User: The target is a bacterial plasmid stabilization protein: MPRITFHPDVVKEVKSSYIWYQKQANGLGEDYLTELERSYQAIVELPETWPNFKKGFRRFLLSKFPFSIIYHFNGSTVFVVAVMHNSRKPGYWIERK

The starting design is a 72-residue minibinder: MTEERRQAKVDLAVDLYVEMRVEGGVSSERAKATIHKFIVKMLSTLRDNTPLTDADIDEILRRGEARLKALQ

Here is the predicted structure of the unmutated complex.
Amino acid sequence: MPRITFHPDVVKEVKSSYIWYQKQANGLGEDYLTELERSYQAIVELPETWPNFKKGFRRFLLSKFPFSIIYHFNGSTVFVVAVMHNSRKPGYWIERK
Amino acid sequence: MTEERRQAKVDLAVDLYVEMRVEGGVSSERAKATIHKFIVKMLSTLRDNTPLTDADIDEILRRGEARLKALQ
């Protein structure tokens, strides 16, 4: 199975979204993290299945939360560069190497 | 080497813990659970797949709590 890595800014993005959802309702932040974990597993299992997006990156769309996982796959490693809110303008993550 | 990368991960986790507690208003219990269940897993794969240990997690929580007390 491919390796998965995260840009440090992704960790900060995920933490910020967790805080926001947890403030909206008890347990909602945990639900968000649970779907993210399942999404990472789906990407690692079939890294080339999900749609191409921009500049060689692929997009995995979450089903229950308005976020997308933006990643690149080089044949052995999945590089997650963003967990992007779907209403945000894409591209701020292109320079995350 | 590996120790430099470990320290960077620990430092980042301490900052995230404090931010969860201060800006997020997240309880100690929930912030600790989030560190254990999710953030450490992501940080362990950050850049080099070097796992953080239980001792690293204890250090993160101790340093985080010390910084929170210093803000009082």

Where do they meet?

Advisor: Two binder helices and nearby loops cover a mostly helical surface. The target offers nonpolar side chains such as Phe6, Val11, Tyr18 and Leu33, alongside charged Lys15, Glu30 and Glu37. All structures and binding outcomes here are computed, not measured.

User: Does p.Leu43Ile in the binder enhance binding?

Advisor: No, predicted binding is essentially unaltered. Leucine on the binder's second helix rests against target Val11, while the equally hydrophobic isoleucine only grazes it. The start remains the running best.

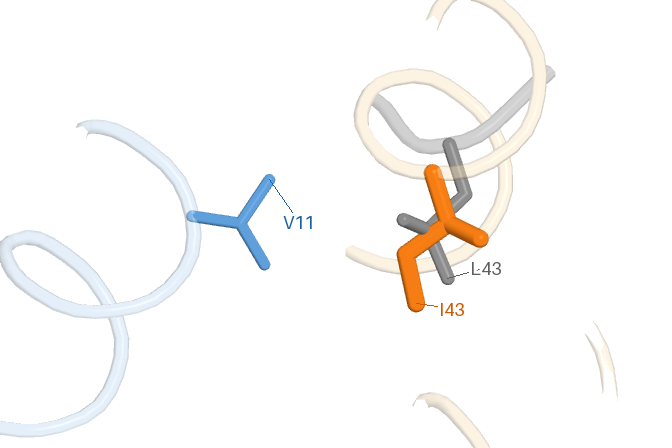
The p.Leu43Ile mutation beside target Val11, with the old side chain gray, the new one orange and target residues blue. The close-ups each come from a single predicted structure, whose polar contacts are dashed; a bond that most other predictions lack is treated as absent in the text.

User: Would p.Thr45Lys bind more weakly than the running best, or more strongly?

Advisor: More strongly, the prediction says. Threonine at the end of the second helix only brushes target Ile4, Thr5 and Phe6. Lysine lies against Phe6, and both it and binder Arg47 form backbone hydrogen bonds with that residue. The gain may come from pairing with the target's strand more than from charge. This mutation is kept.

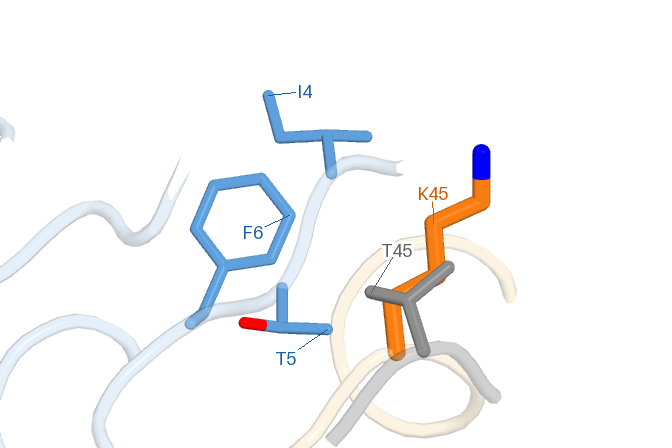
The p.Thr45Lys mutation with target Ile4, Thr5 and Phe6.

User: Could p.Met20Phe weaken the interaction?

Advisor: Unlikely; it is predicted to strengthen it greatly. Methionine on the first helix contacts target Tyr18, whereas phenylalanine also reaches Lys15 and Ile19, so the broad ring plausibly covers more of this helix. Binder Glu19 and Glu23 gain contacts too. The mutant becomes the running best.

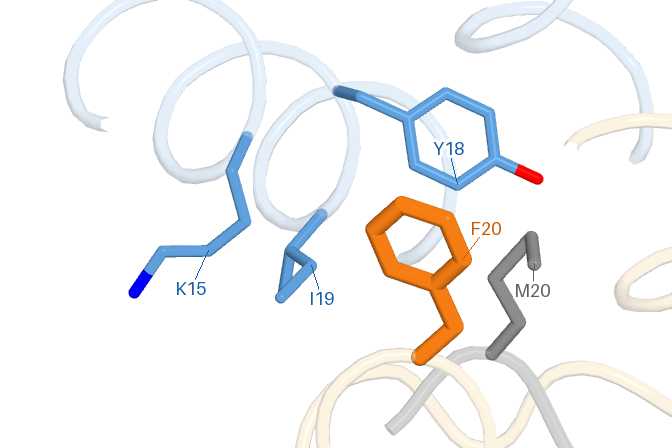
The p.Met20Phe mutation with target Lys15, Tyr18 and Ile19.

User: Determine whether binding rises after p.Leu46Met.

Advisor: Yes, computed binding rises. In the loop after the second helix, leucine touches target Phe6 and Pro8, while methionine touches Pro8 and Val11. Its flexible, unbranched chain may fit this nonpolar patch better. Binder Met42 also picks up target Tyr40, and the mutation carries forward.

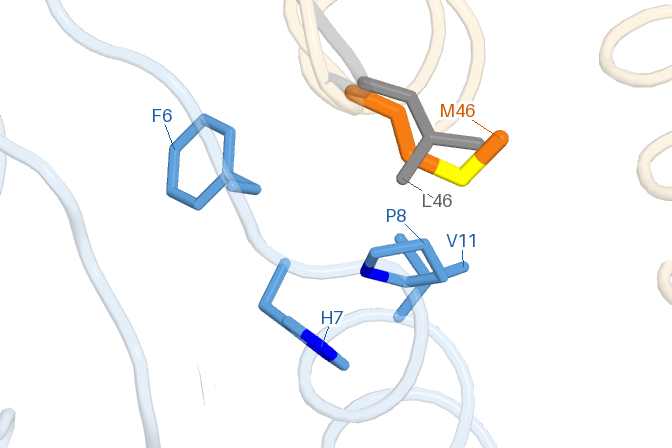
The p.Leu46Met mutation with target Phe6, His7, Pro8 and Val11.

User: If p.Phe38Tyr were made, would binding suffer?

Advisor: No, it is expected to hold steady. This second-helix ring stays against target Leu33 and exchanges packing against target Thr34 for a hydrogen bond, apparently an even trade. The running best keeps Phe38.

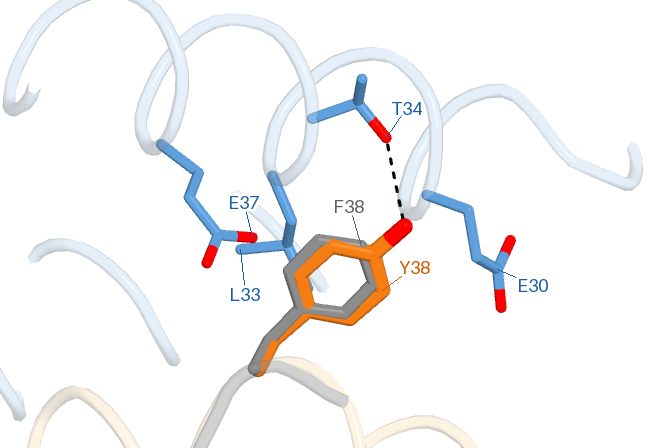
The p.Phe38Tyr mutation with target Glu30, Leu33, Thr34 and Glu37.

User: Does p.Leu16Phe enhance binding?

Advisor: Yes, it enhances modelled binding. Leucine on the first helix meets target Lys15, and the larger phenylalanine extends to Val11 as well. That extra hydrophobic contact seems to outweigh losses elsewhere with target Lys23 and Tyr40. Phe16 joins the running best.

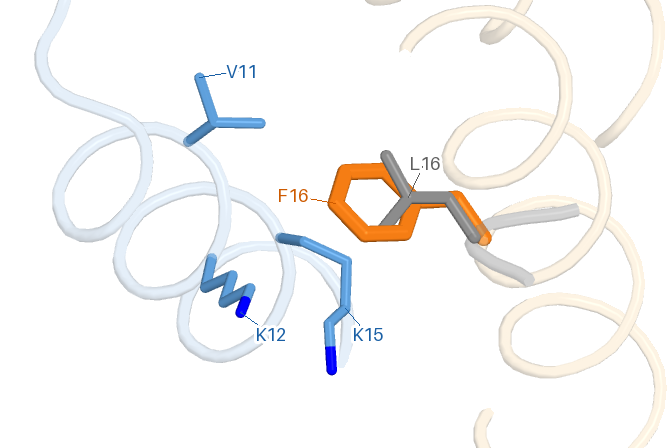
The p.Leu16Phe mutation with target Val11, Lys12 and Lys15.

User: Would a mutant with p.Glu19Ala, p.Arg30Asp, p.Lys37Ser and p.Arg47Leu bind more weakly or more strongly?

Advisor: Far more weakly, by prediction. Binder positions 19 and 30 lose their salt bridges to target Lys15 and Glu30, respectively. Ser37 gives up a marginal contact with target Glu37, while Leu47 preserves the backbone bond to target Phe6. The lost charge pairs are plausible causes, but no mutation can be singled out, and none is kept.

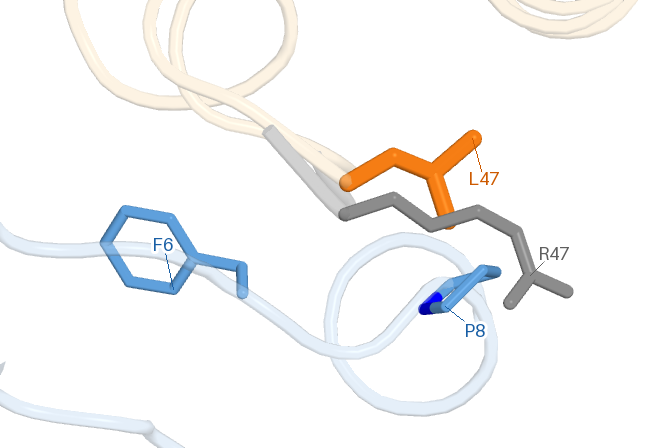
The p.Arg47Leu mutation with target Phe6 and Pro8.

User: Could p.Met46Val weaken the interaction?

Advisor: Yes, a large weakening is predicted. Valine in the binder loop still touches target Pro8 but no longer Val11, and elsewhere a hydrogen bond to target Tyr18 and packing against target Glu37 disappear. Shorter reach may be costly with these particular neighbours. Met46 stays.

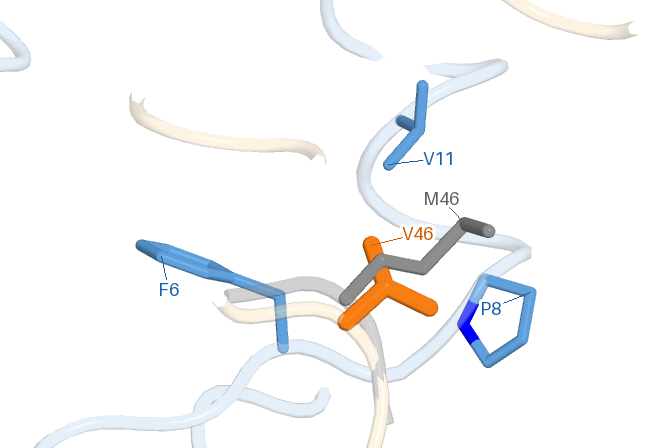
The p.Met46Val mutation with target Phe6, Pro8 and Val11.

User: Determine whether binding rises after p.Phe20Met.

Advisor: No, predicted binding stays flat. Methionine retains target Tyr18 and releases Lys15 and Ile19. Meanwhile, binder Phe16 shifts from target Val11 to Tyr18, and binder Leu12 gains target Val11 and Lys12. This compensation could explain why undoing a large earlier gain costs so little. The running best retains Phe20.

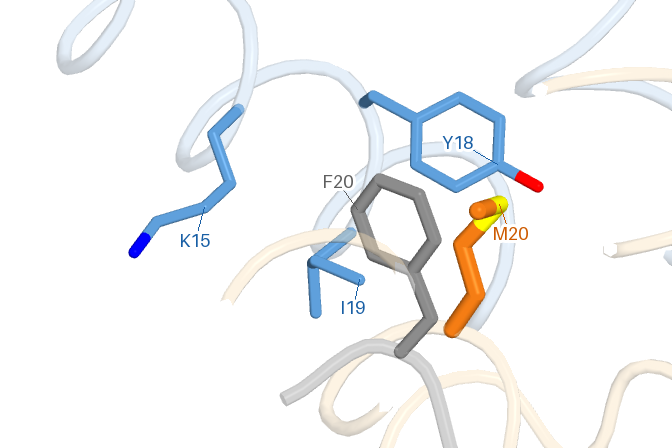
The p.Phe20Met mutation with target Lys15, Tyr18 and Ile19.

User: If p.Gly24Ala were made, would binding suffer?

Advisor: Yes, it is expected to suffer. Glycine at the end of the first helix skims target Ile19 and Lys23. Alanine contacts target Gln22, but packing elsewhere against target Ile19 and Glu37 is lost. Glycine may allow a helix-ending turn that alanine strains, though the contacts do not establish this. Gly24 stays.

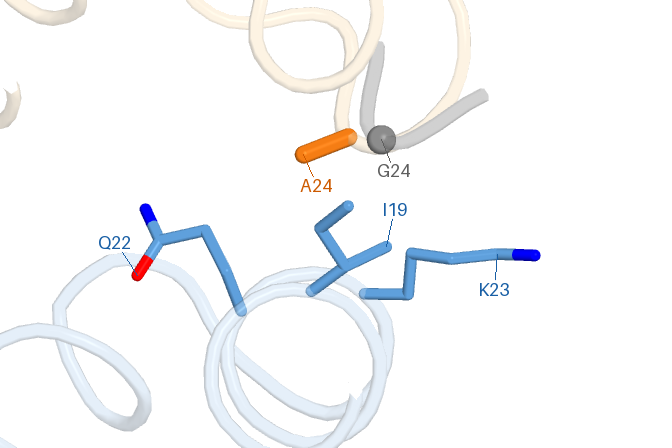
The p.Gly24Ala mutation with target Ile19, Gln22 and Lys23.

User: Does p.Glu19Tyr enhance binding?

Advisor: No, it sharply reduces computed binding. Tyrosine on the first helix lies against target Lys15 and Ile19 but cannot replace glutamate's salt bridge to Lys15. Charge appears to matter more here than added surface, and the mutation is dropped.

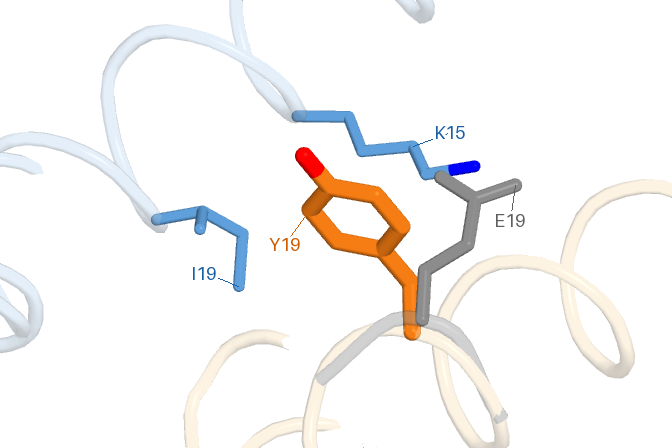
The p.Glu19Tyr mutation with target Lys15 and Ile19.

User: Would combining p.Thr34Val, p.Met42His, p.Met46Val and p.Arg47Phe make binding weaker or stronger?

Advisor: Much weaker, as modelled. Binder Val34 cannot hydrogen-bond to target Tyr18, and binder Phe47 loses the backbone bond to target Phe6. Binder His42 gains a hydrogen bond to target Tyr40 but puts a polar ring against the target's nonpolar Phe6, Val11 and Val14. Binder Val46 retains both its contacts here, although it was costly alone. The blame cannot be apportioned, and the running best stands.

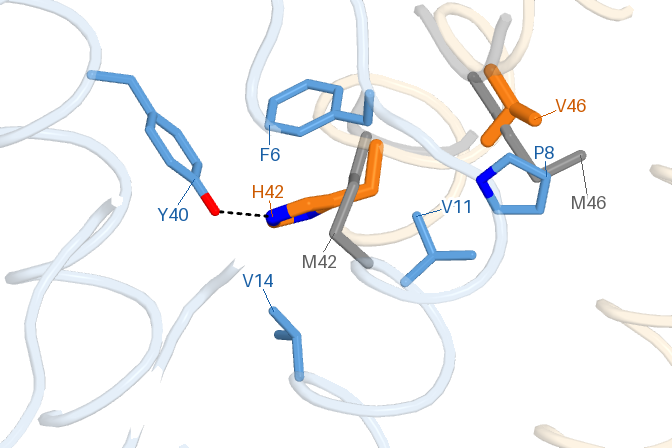
The p.Met42His and p.Met46Val mutations with target Phe6, Pro8, Val11, Val14 and Tyr40.

User: Could p.Glu19Ser weaken the interaction?

Advisor: Yes, it is predicted to weaken it. Serine hydrogen-bonds to target Lys15, replacing glutamate's packing and salt bridge, and binder Lys41 loses its bridge to target Glu37. A neutral hydrogen bond seems an incomplete substitute for opposite charge, so Glu19 stays.

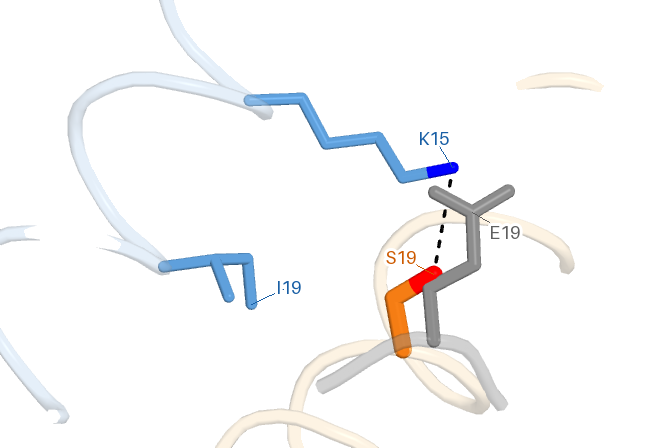
The p.Glu19Ser mutation with target Lys15 and Ile19.

User: Determine whether binding rises after p.Thr34Val alone.

Advisor: No, modelled binding stays level. On the binder's second helix, valine loses threonine's hydrogen bond to target Tyr18 but still rests on the ring and adds contact with target Glu30. That bond therefore looks dispensable. The running best is unchanged.

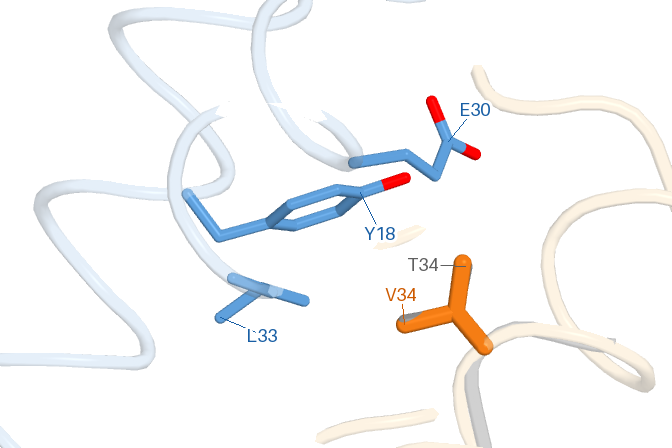
The p.Thr34Val mutation with target Tyr18, Glu30 and Leu33.

User: If p.Phe16Glu, p.Gly24Met, p.Val26Ile and p.Phe38Met were made together, would binding suffer?

Advisor: Yes, predicted binding suffers badly. Binder Glu16 forms a salt bridge with target Lys15 but leaves Val11. Binder Met24 reaches target Ile19 and Gln22, while Ile26 in the binder loop makes no lasting contact. Binder Met38 keeps target Leu33 but trades target Thr34 and Glu37 for Lys15 and Tyr18. Losing two aromatic rings and the glycine could all contribute. The set is discarded.

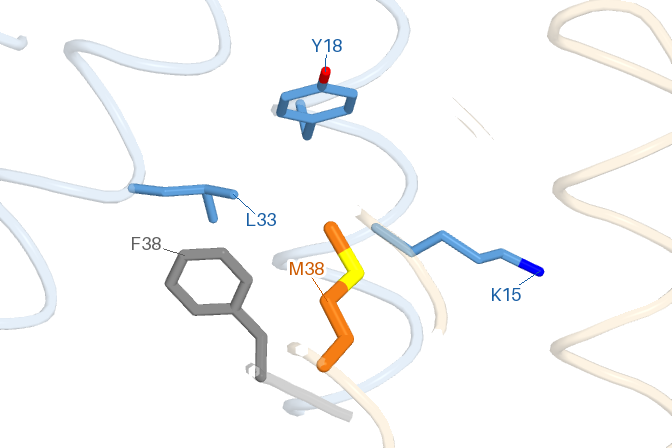
The p.Phe38Met mutation with target Lys15, Tyr18 and Leu33, the old binder overlaid on the new pose.

User: Does combining p.Phe20Met, p.Phe38Tyr, p.Leu43Ile and p.Met46Val enhance binding?

Advisor: Yes, it enhances predicted binding. Binder Met20 keeps only target Tyr18, Tyr38 adds a hydrogen bond to target Thr34, Ile43 stays on target Val11, and Val46 keeps only target Pro8. Separately, the first three were about neutral and the fourth was very harmful. Binder Leu12 now covers target Pro8, Val11 and Lys12, perhaps making up for the shorter valine, but the contacts do not fully explain the gain. All four are kept.

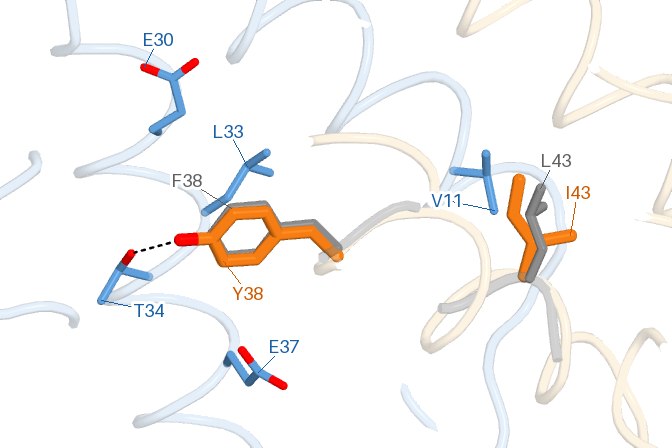
The p.Phe38Tyr and p.Leu43Ile mutations with target Val11, Glu30, Leu33, Thr34 and Glu37.

User: Which design is best overall?

Advisor: The mutant just described: MTEERRQAKVDLAVDFYVEMRVEGGVSSERAKATIHKYIVKMISKVRDNTPLTDADIDEILRRGEARLKALQ

Relative to the start, it carries p.Leu16Phe, p.Phe38Tyr, p.Leu43Ile, p.Thr45Lys and p.Leu46Val, with position 20 back to methionine. It is predicted to bind far better than the start, and its interface is modelled with confidence.

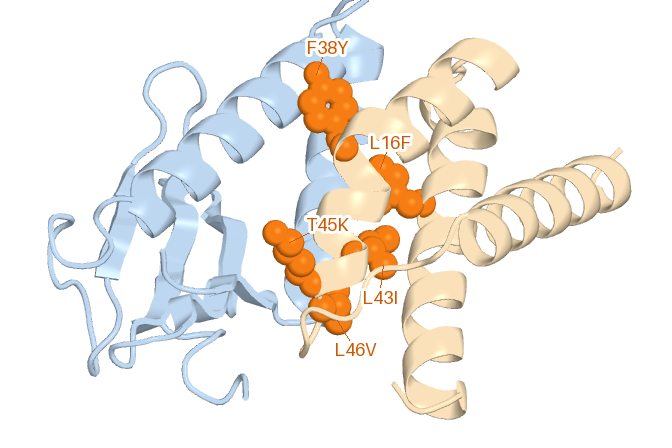
The final complex, with the target pale blue, the binder pale orange and side chains that differ from the start as orange spheres.

User: What does this target want from a binder?

Advisor: The predictions favor a hydrophobic centre. On the binder's first helix, Leu12, an aromatic residue at 16 and methionine or phenylalanine at 20 cover the target from Pro8 to Tyr18. Further along the binder, an aromatic ring at 38 meets target Leu33, while Met42 and nonpolar residues at 43 and 46 cover target Phe6, Pro8, Val11 and Val14.

Around that centre, they favor complementary charges: binder Glu19, Arg30 and Lys41 opposite target Lys15, Glu30 and Glu37, with the clearest evidence for Glu19. They also favor lysine at binder position 45, whose backbone joins that of Arg47 in bonding to target Phe6.

They argue against removing the charge at binder position 19 or replacing Gly24 and, less certainly, against polar residues at 16 or 42. Shortening Met46 to valine is disfavored alone yet appears in the best combination, so the nonpolar side chains are best judged together.